Engineer: The target is a DUF6036 domain-containing protein from a Euryarchaeota archaeon.

Target sequence: MEEDLLNLLKLLREKRVKYAVHDGFAVGYYSEPRATRDVDLIVLAKDIPRVQKLLPEMYREGERYVLEMTPLYVEIWEASSDHDLLSLKRRKAKRVMIGEEETVVYLLSPEDLIIKKLDRFSYKDRIDIRAILDSVKVNTEYIRRWVVLRRDLMRRWKEVAEDTARIDRERREKGFL

Starting binder sequence: RLYLLIFPPPPPGDYPKYEKYAKIVEKELKEVKKLPKTEEVEKMIAYLERVLKALKKKIKKEK

Structure prediction before any mutation:
Amino acid sequence: MEEDLLNLLKLLREKRVKYAVHDGFAVGYYSEPRATRDVDLIVLAKDIPRVQKLLPEMYREGERYVLEMTPLYVEIWEASSDHDLLSLKRRKAKRVMIGEEETVVYLLSPEDLIIKKLDRFSYKDRIDIRAILDSVKVNTEYIRRWVVLRRDLMRRWKEVAEDTARIDRERREKGFL
Amino acid sequence: RLYLLIFPPPPPGDYPKYEKYAKIVEKELKEVKKLPKTEEVEKMIAYLERVLKALKKKIKKEK
Repeated sequence: MEEDLLNLLKLLREKRVKYAVHDGFAVGYYSEPRATRDVDLIVLAKDIPRVQKLLPEMYREGERYVLEMTPLYVEIWEASSDHDLLSLKRRKAKRVMIGEEETVVYLLSPEDLIIKKLDRFSYKDRIDIRAILDSVKVNTEYIRRWVVLRRDLMRRWKEVAEDTARIDRERREKGFL
Repeated sequence: RLYLLIFPPPPPGDYPKYEKYAKIVEKELKEVKKLPKTEEVEKMIAYLERVLKALKKKIKKEK
């Protein structure tokens, strides 16, 4: 399981396949350790054929490519939007612990992770955005520059900001901060 | 719920953070041990035990 994941990430770096980890794995890094069954990567669309050649067992499922490392799944998504492409350029090299090994993994920046989750905005995504905001300092000016491009993103960002302010006020009133 | 745990390495000398992660892993290990003993569950138990061992080793080394 974790050895297969470590070998995959090493192979992608050795073969110079640009990737970034996003979703639950990246949230766990920036906030609190959490259990995840899925490791979600984004990769340039032009690199997918090369990845398929390196990993013949990879198969397409809907809009993603899957590697099974039972009980873990690795899901690879094509970077397609302007934000996806910029997110790959802005990816962060981070030290992580996977099992007993410390290694370097490329993650989405916390800002780009938030923007991606604002775009989907499920109940789980709202929780994840809050967890990031509670745990690390983010460049809110950069986030604002993306969210102003769409009214729905702007509304969702404002909603999350209001939730944070209310919770912080409640914590201060109860003496928890 | 049955899952890979990922964390940044704590700064040297940050024993409370290592201990916090160890408690999280211990909690997950207790929950996984309640499940029927399938091959998948046994692999998760083994993984979580390896993670916990690594964390405890770092706690001992940093003290």

Analyst: All structures and binding outcomes here are computed predictions, not measurements.

Engineer: Would a binder with aspartate in place of Pro9 be preferred over the starting design?

Analyst: No, neither is predicted to bind better. In the binder's loop, Pro9 rests against the target's Arg95, Val96, Met97 and Glu102. Aspartate loses the Met97 contact and gains a backbone hydrogen bond to Arg95, but brings a negative charge close to Glu102. These effects may cancel, and the start remains the working design.

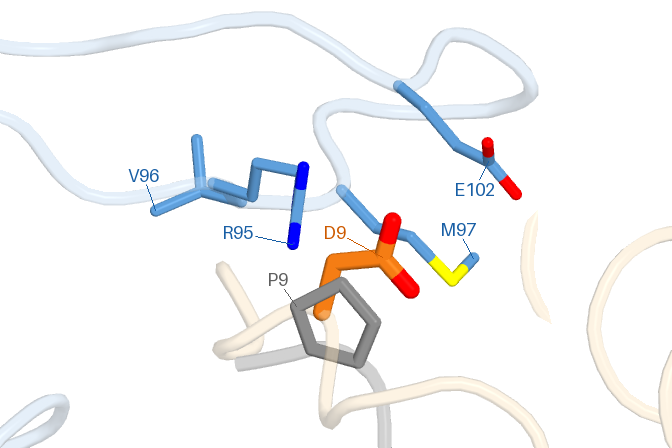
Aspartate in place of Pro9 by Arg95, Val96, Met97 and Glu102, with the old side chain gray, the new one orange and target residues blue. The close-ups each come from a single predicted structure, whose polar contacts are dashed; the text goes by what most predictions agree on, which may be fewer bonds.

Engineer: Does valine in place of Pro9 weaken the hold on the target?

Analyst: No, the predicted hold becomes firmer. Valine makes the same backbone bond to the target's Arg95 and still meets Val96 and Glu102. As with aspartate, the binder's Lys58 also settles against Glu102. Replacing proline frees a backbone NH, and valine probably profits because it brings no repelling charge. Val9 enters the working design.

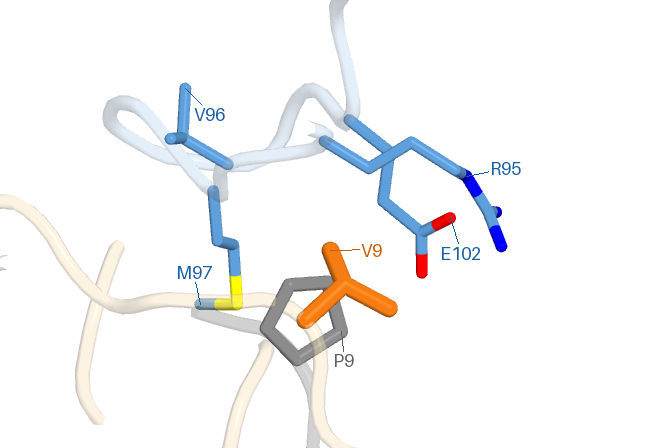
Valine in place of Pro9, with target Arg95, Val96, Met97 and Glu102.

Engineer: Does tyrosine in place of Leu4 raise affinity, lower it or leave it alone?

Analyst: Predicted affinity is about the same. Leu4, in the binder's loop, lies against the target's Leu72 and forms a backbone hydrogen bond with Thr36. Tyrosine keeps both and reaches Met1 and Pro71 too, without evident benefit. Leucine stays.

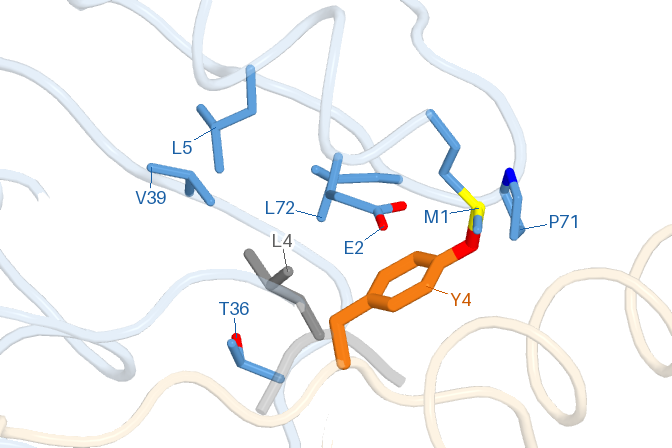
Tyrosine in place of Leu4, with target Met1, Thr36, Pro71 and Leu72.

Engineer: How would you classify glycine in place of the binder's Leu5?

Analyst: As affinity-reducing, in the prediction. This loop leucine covers the target's Arg34 and Ala35, whereas glycine only grazes Met97. The neighbouring backbone bond from binder Leu4 to target Thr36 also disappears, so the side chain may help hold the loop in position. Leucine is kept.

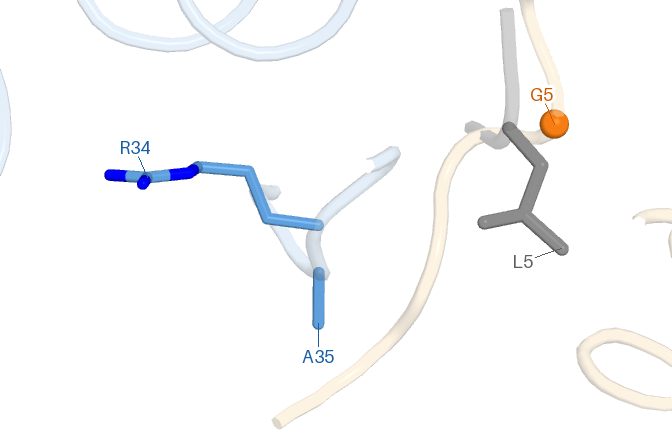
Glycine in place of Leu5, with target Arg34 and Ala35.

Engineer: Suppose we put proline in place of Leu55. Is binding predicted to drop?

Analyst: Yes, sharply. Leu55 sits in the binder's second helix, against the target's Met97, and the proline variant has no reliable bound arrangement. Proline cannot donate the backbone hydrogen bond a helix needs, so it may distort the helix as well as remove a hydrophobic contact. The edit is dropped.

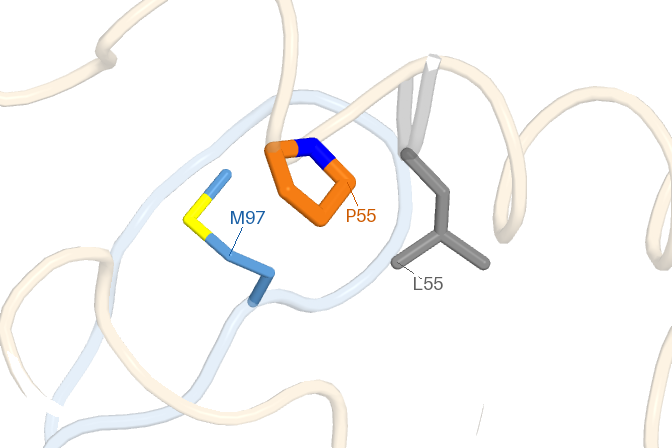
Proline in place of Leu55, with target Met97.

Engineer: Would arginine in place of Lys27 be preferred over the working design?

Analyst: No, the two are predicted to bind about equally. At this position in the binder's first helix, neither side chain makes a lasting contact with the target, and the positive charge is conserved. Lysine stays.

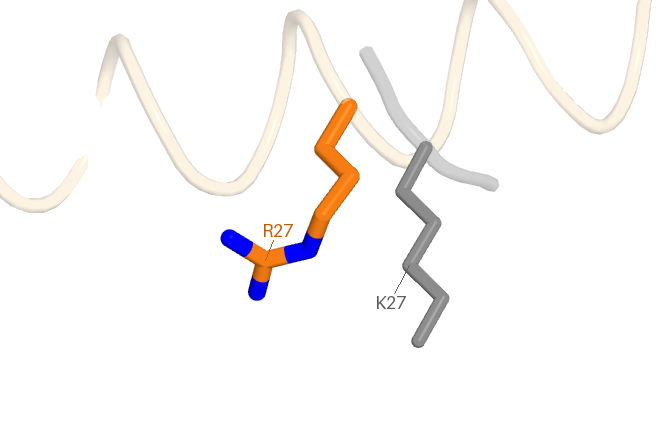
Arginine in place of Lys27, with no target residue near enough to draw.

Engineer: Does tryptophan in place of Tyr18 loosen the binder's grip?

Analyst: No, the modelled grip tightens. From the first helix, Tyr18 only brushes the target's Glu102, while tryptophan lies against Met97. A broad aromatic ring suits methionine's flexible, sulfur-containing side chain, which plausibly explains the gain. Trp18 joins Val9 in the working design.

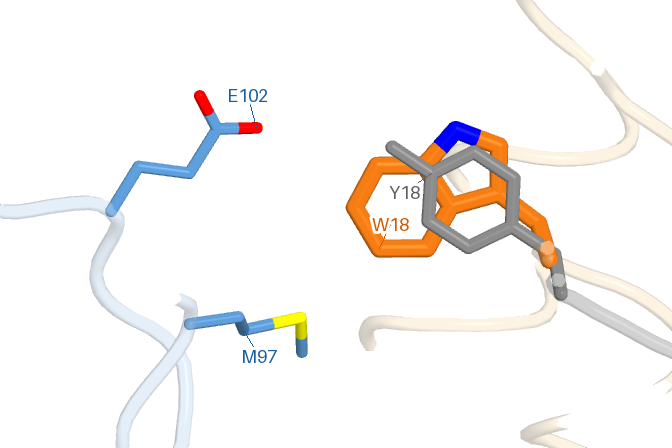
Tryptophan in place of Tyr18, with target Met97 and Glu102.

Engineer: Which category fits phenylalanine in place of Tyr47: enhancing, reducing or neutral?

Analyst: Reducing, as predicted affinity falls. Tyr47, in the second helix, meets the target's Met1 and Glu2. Phenylalanine keeps both and adds Gly99, while contacts shuffle along the binder's first few residues and its Leu4 loses packing against target Thr36. The missing hydroxyl may matter, but the contacts give no clear cause. Tyrosine stays.

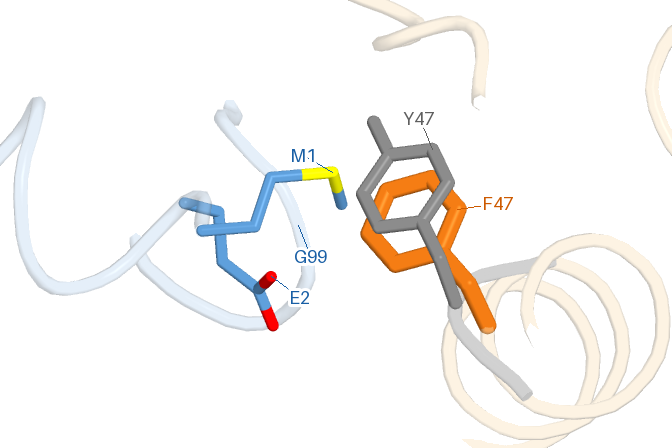
Phenylalanine in place of Tyr47, with target Met1, Glu2 and Gly99.

Engineer: How does glutamate in place of Leu4 classify?

Analyst: As strongly affinity-reducing in the prediction, with no dependable placement on the target. Leucine nestles against the target's Thr36 and Leu72. Glutamate would put a charge in that largely nonpolar spot, probably at a high cost in lost contact with water. It is not carried forward.

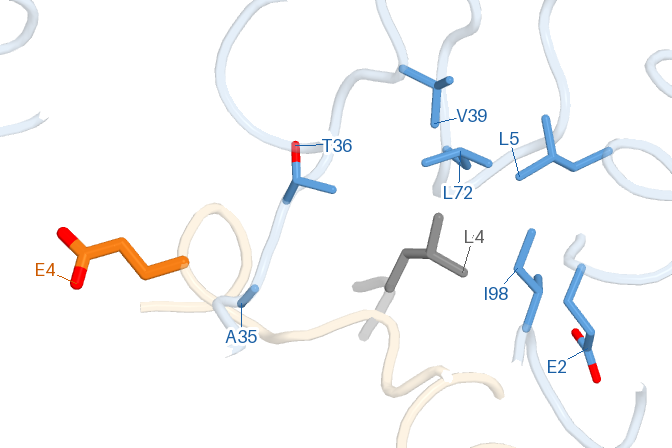
Glutamate in place of Leu4, laid onto the earlier design's pose, with target Thr36, Val39, Leu72 and Ile98.

Engineer: With tryptophan in place of Leu2, is binding expected to fall?

Analyst: No, it is expected to stay level. Near the start of the binder's loop, Leu2 touches the target's Ala35. Tryptophan meets Met1 and Pro71 instead, and binder Leu4 loses its packing on target Thr36. This looks like an even trade, and leucine remains.

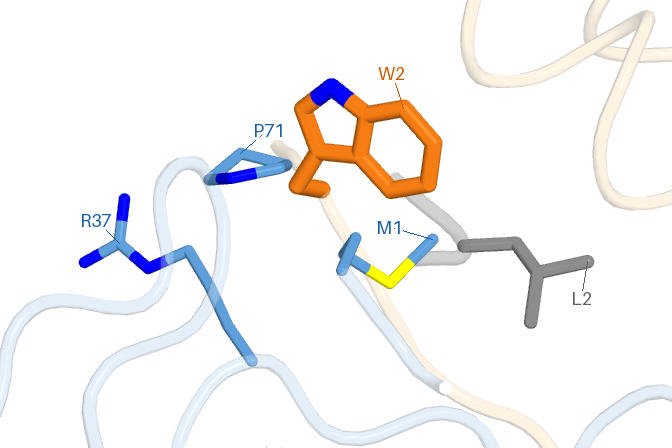
Tryptophan in place of Leu2, with the old binder laid onto the new pose, beside target Met1, Arg37 and Pro71.

Engineer: Would arginine in place of Ile6 engage the target better than the working design does?

Analyst: No, the working design is predicted to bind far better. Ile6 reaches from the loop into a hydrophobic cluster of the target's Phe25, Val96 and Ile98. With arginine, no convincing complex emerges, presumably because a long, charged side chain fits that cluster poorly. Isoleucine stays.

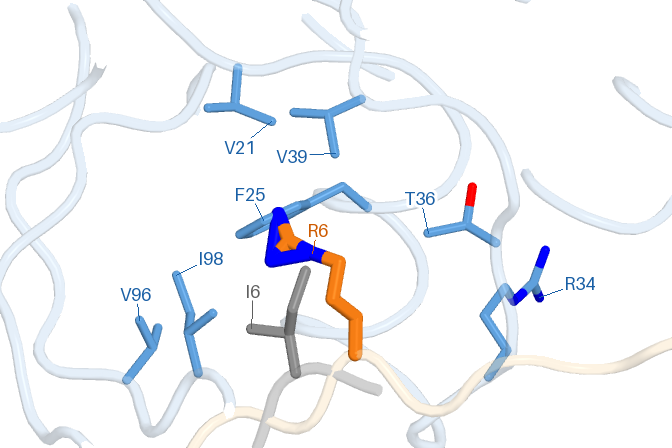
Arginine in place of Ile6, laid onto the earlier design's pose, with target Phe25, Val96 and Ile98.

Engineer: Does arginine in place of Lys43 reduce the hold?

Analyst: No, the predicted hold is essentially unchanged. Lys43, in the second helix, just skims the target's Thr70, and arginine finds no consistent partner. The binder's Leu2 and Tyr3 swap contacts with target Ala35 and Pro71, to no apparent effect. Lysine is retained.

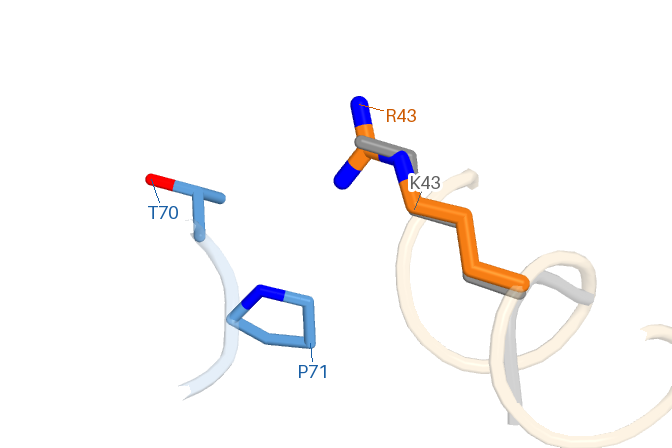
Arginine in place of Lys43, with target Thr70 and Pro71.

Engineer: How would you categorise alanine in place of Lys58?

Analyst: It greatly reduces predicted affinity, leaving the binder's position uncertain. Late in the second helix, Lys58 lies along the target's Met97 and Glu102 and forms a salt bridge with that glutamate. Alanine offers neither the reach nor the charge, and either loss could matter. Lysine stays.

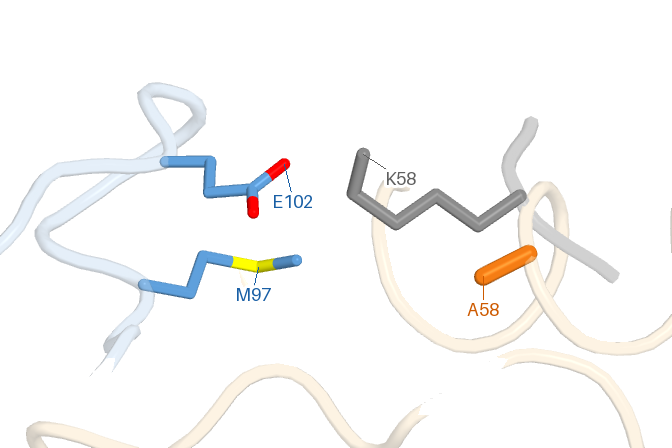
Alanine in place of Lys58, with target Met97 and Glu102.

Engineer: Is valine in place of the binder's Leu5 enhancing, reducing or neutral?

Analyst: Reducing, by the prediction. In the working design, leucine lies against the target's Arg34, while the shorter valine meets Ala35 instead. Glycine also loses Arg34, which suggests that this position needs enough length to reach it. Leucine stays.

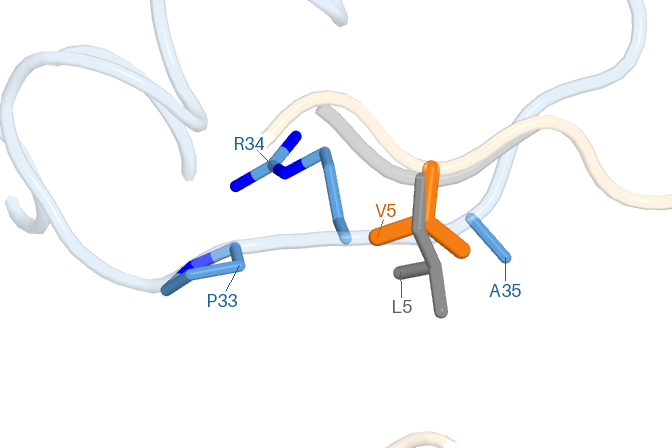
Valine in place of Leu5, with target Pro33, Arg34 and Ala35.

Engineer: Assume lysine in place of Tyr3. Does predicted binding drop?

Analyst: No, it holds level. This loop tyrosine touches the target's Thr36, Arg37 and Pro71. Lysine keeps the first two and trades Pro71 for Ala35. Binder Leu2 makes the opposite trade, and Leu4 loses packing on target Thr36. The ring seems dispensable, but the working design is unchanged.

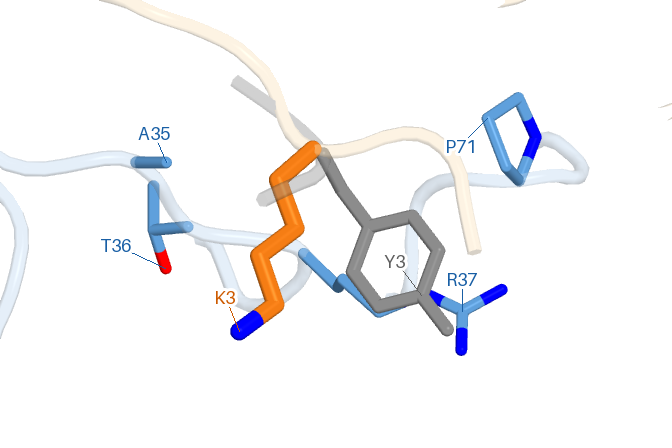
Lysine in place of Tyr3, with target Ala35, Thr36, Arg37 and Pro71.

Engineer: Would tryptophan in place of Tyr47 be preferred?

Analyst: No, its predicted binding is far weaker, and it has no trustworthy bound position. The larger ring may not fit where tyrosine meets the target's Met1 and Glu2. Since phenylalanine also does worse, tyrosine's combination of size and hydroxyl appears to suit this site, and it stays.

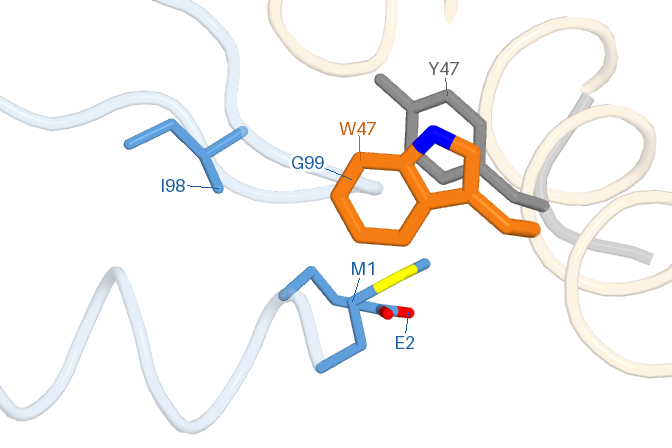
Tryptophan in place of Tyr47, with target Met1, Glu2, Ile98 and Gly99.

Engineer: Does glycine in place of Tyr3 weaken the hold?

Analyst: No, the predicted hold strengthens. Glycine gives up tyrosine's packing and only grazes the target's Ala35, Thr36 and Arg37. The binder's Leu2 loses target Ala35, and its Leu4 loses packing on Thr36 but gains Glu2. In the second helix, Glu40 now forms a salt bridge with target Arg37, and Met44 meets target Met1. Removing the side chain may let the helix settle against the target, which the long lysine would not allow. Gly3 enters the working design.

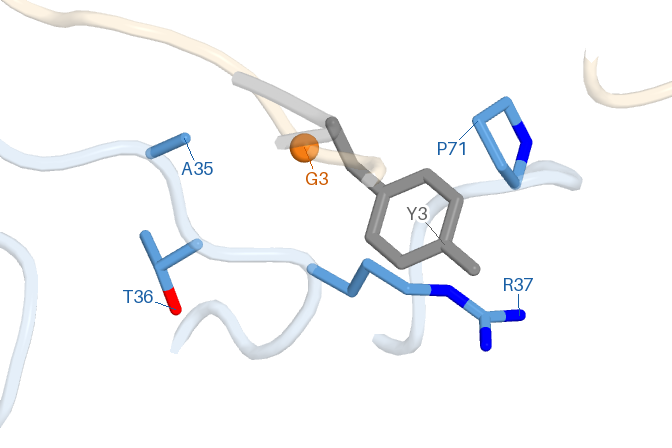
Glycine in place of Tyr3, with target Ala35, Thr36, Arg37 and Pro71.

Engineer: On this working design, which category fits tyrosine in place of Leu4?

Analyst: Strongly affinity-reducing, in the prediction. Leucine now touches the target's Met1, Glu2 and Leu72. Tyrosine keeps these and the backbone bond to Thr36, adding contact with target Leu5 and a hydrogen bond to the Met1 backbone. However, binder Glu40 trades its salt bridge with target Arg37 for contact with Pro71. The same edit is neutral before Trp18 and Gly3 arrive, so its effect depends on the surrounding design. Leucine stays.

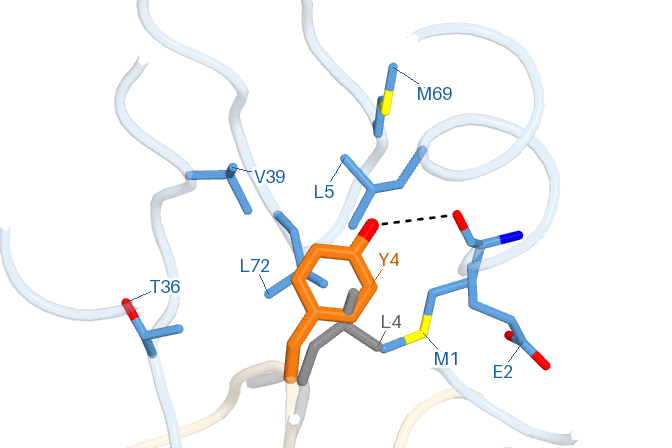
Tyrosine in place of Leu4, with target Met1, Glu2, Leu5, Thr36 and Leu72.

Engineer: And how do you classify phenylalanine in place of Leu4?

Analyst: As strongly reducing predicted affinity too. It keeps leucine's contacts and adds the target's Leu5, and binder Glu40 again touches target Pro71. This time the salt bridge survives, so its loss cannot account for both results. An aromatic ring may now be too bulky here, though the contacts alone do not explain the drop. Leucine is kept.

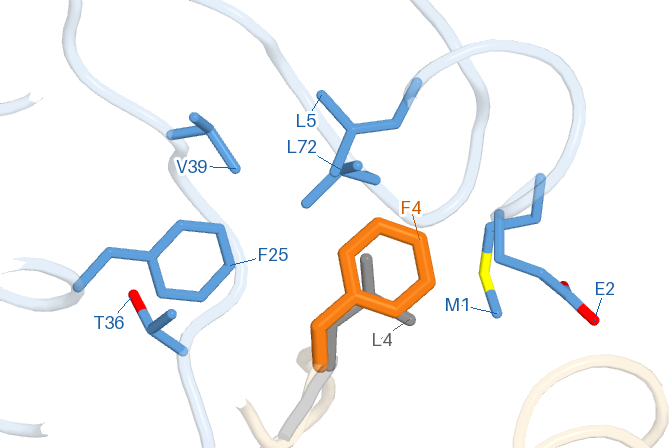
Phenylalanine in place of Leu4, with target Met1, Glu2, Leu5, Thr36 and Leu72.

Engineer: Which design is best overall?

Analyst: The one carrying glycine in place of Tyr3, valine in place of Pro9 and tryptophan in place of Tyr18. It is predicted to bind far better than the start, with a confidently modelled interface.

Final binder sequence: RLGLLIFPVPPPGDYPKWEKYAKIVEKELKEVKKLPKTEEVEKMIAYLERVLKALKKKIKKEK

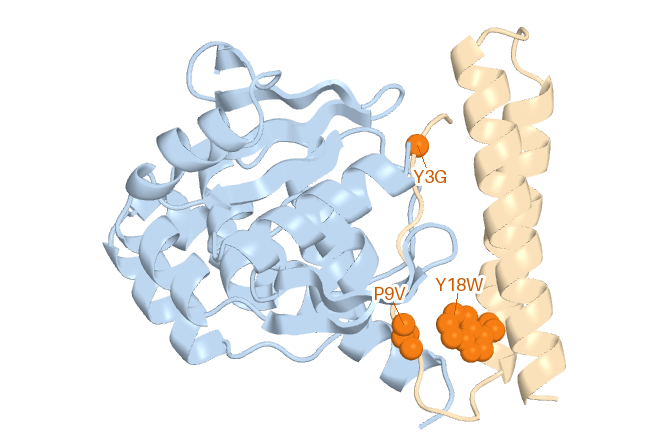
The final complex, with the target pale blue, the binder pale orange and side chains that differ from the start as orange spheres.

Engineer: What does this target want from a binder?

Analyst: The predictions favor a loop anchored by backbone hydrogen bonds, from binder Leu4, Phe7 and Val9 to target Thr36, Met97 and Arg95 respectively. Its side chains should be nonpolar and well sized: leucine at 4 against the target's Leu72, leucine at 5 to reach Arg34, isoleucine at 6 among Phe25, Val96 and Ile98, and valine at 9 beside Glu102. Glycine does best of the residues tried at 3.

From the helices, they favor Trp18 and Leu55 against the target's Met97, Tyr47 against its Met1 and Glu2, and Lys58 paired with its Glu102. The model also shows salt bridges from binder Lys20, Glu40 and Arg50 to target Glu32, Arg37 and Glu2, and binder Tyr21 and Ile24 against target Pro33, though no trial edits those positions. Binder positions 2, 27 and 43 tolerate the edits tried.

The predictions argue against charge at 4 or 6, shorter side chains at 5 or 58, proline at 55, other aromatic rings at 47 and, in the final design, an aromatic ring at 4. Added contacts alone are no reason to expect tighter binding.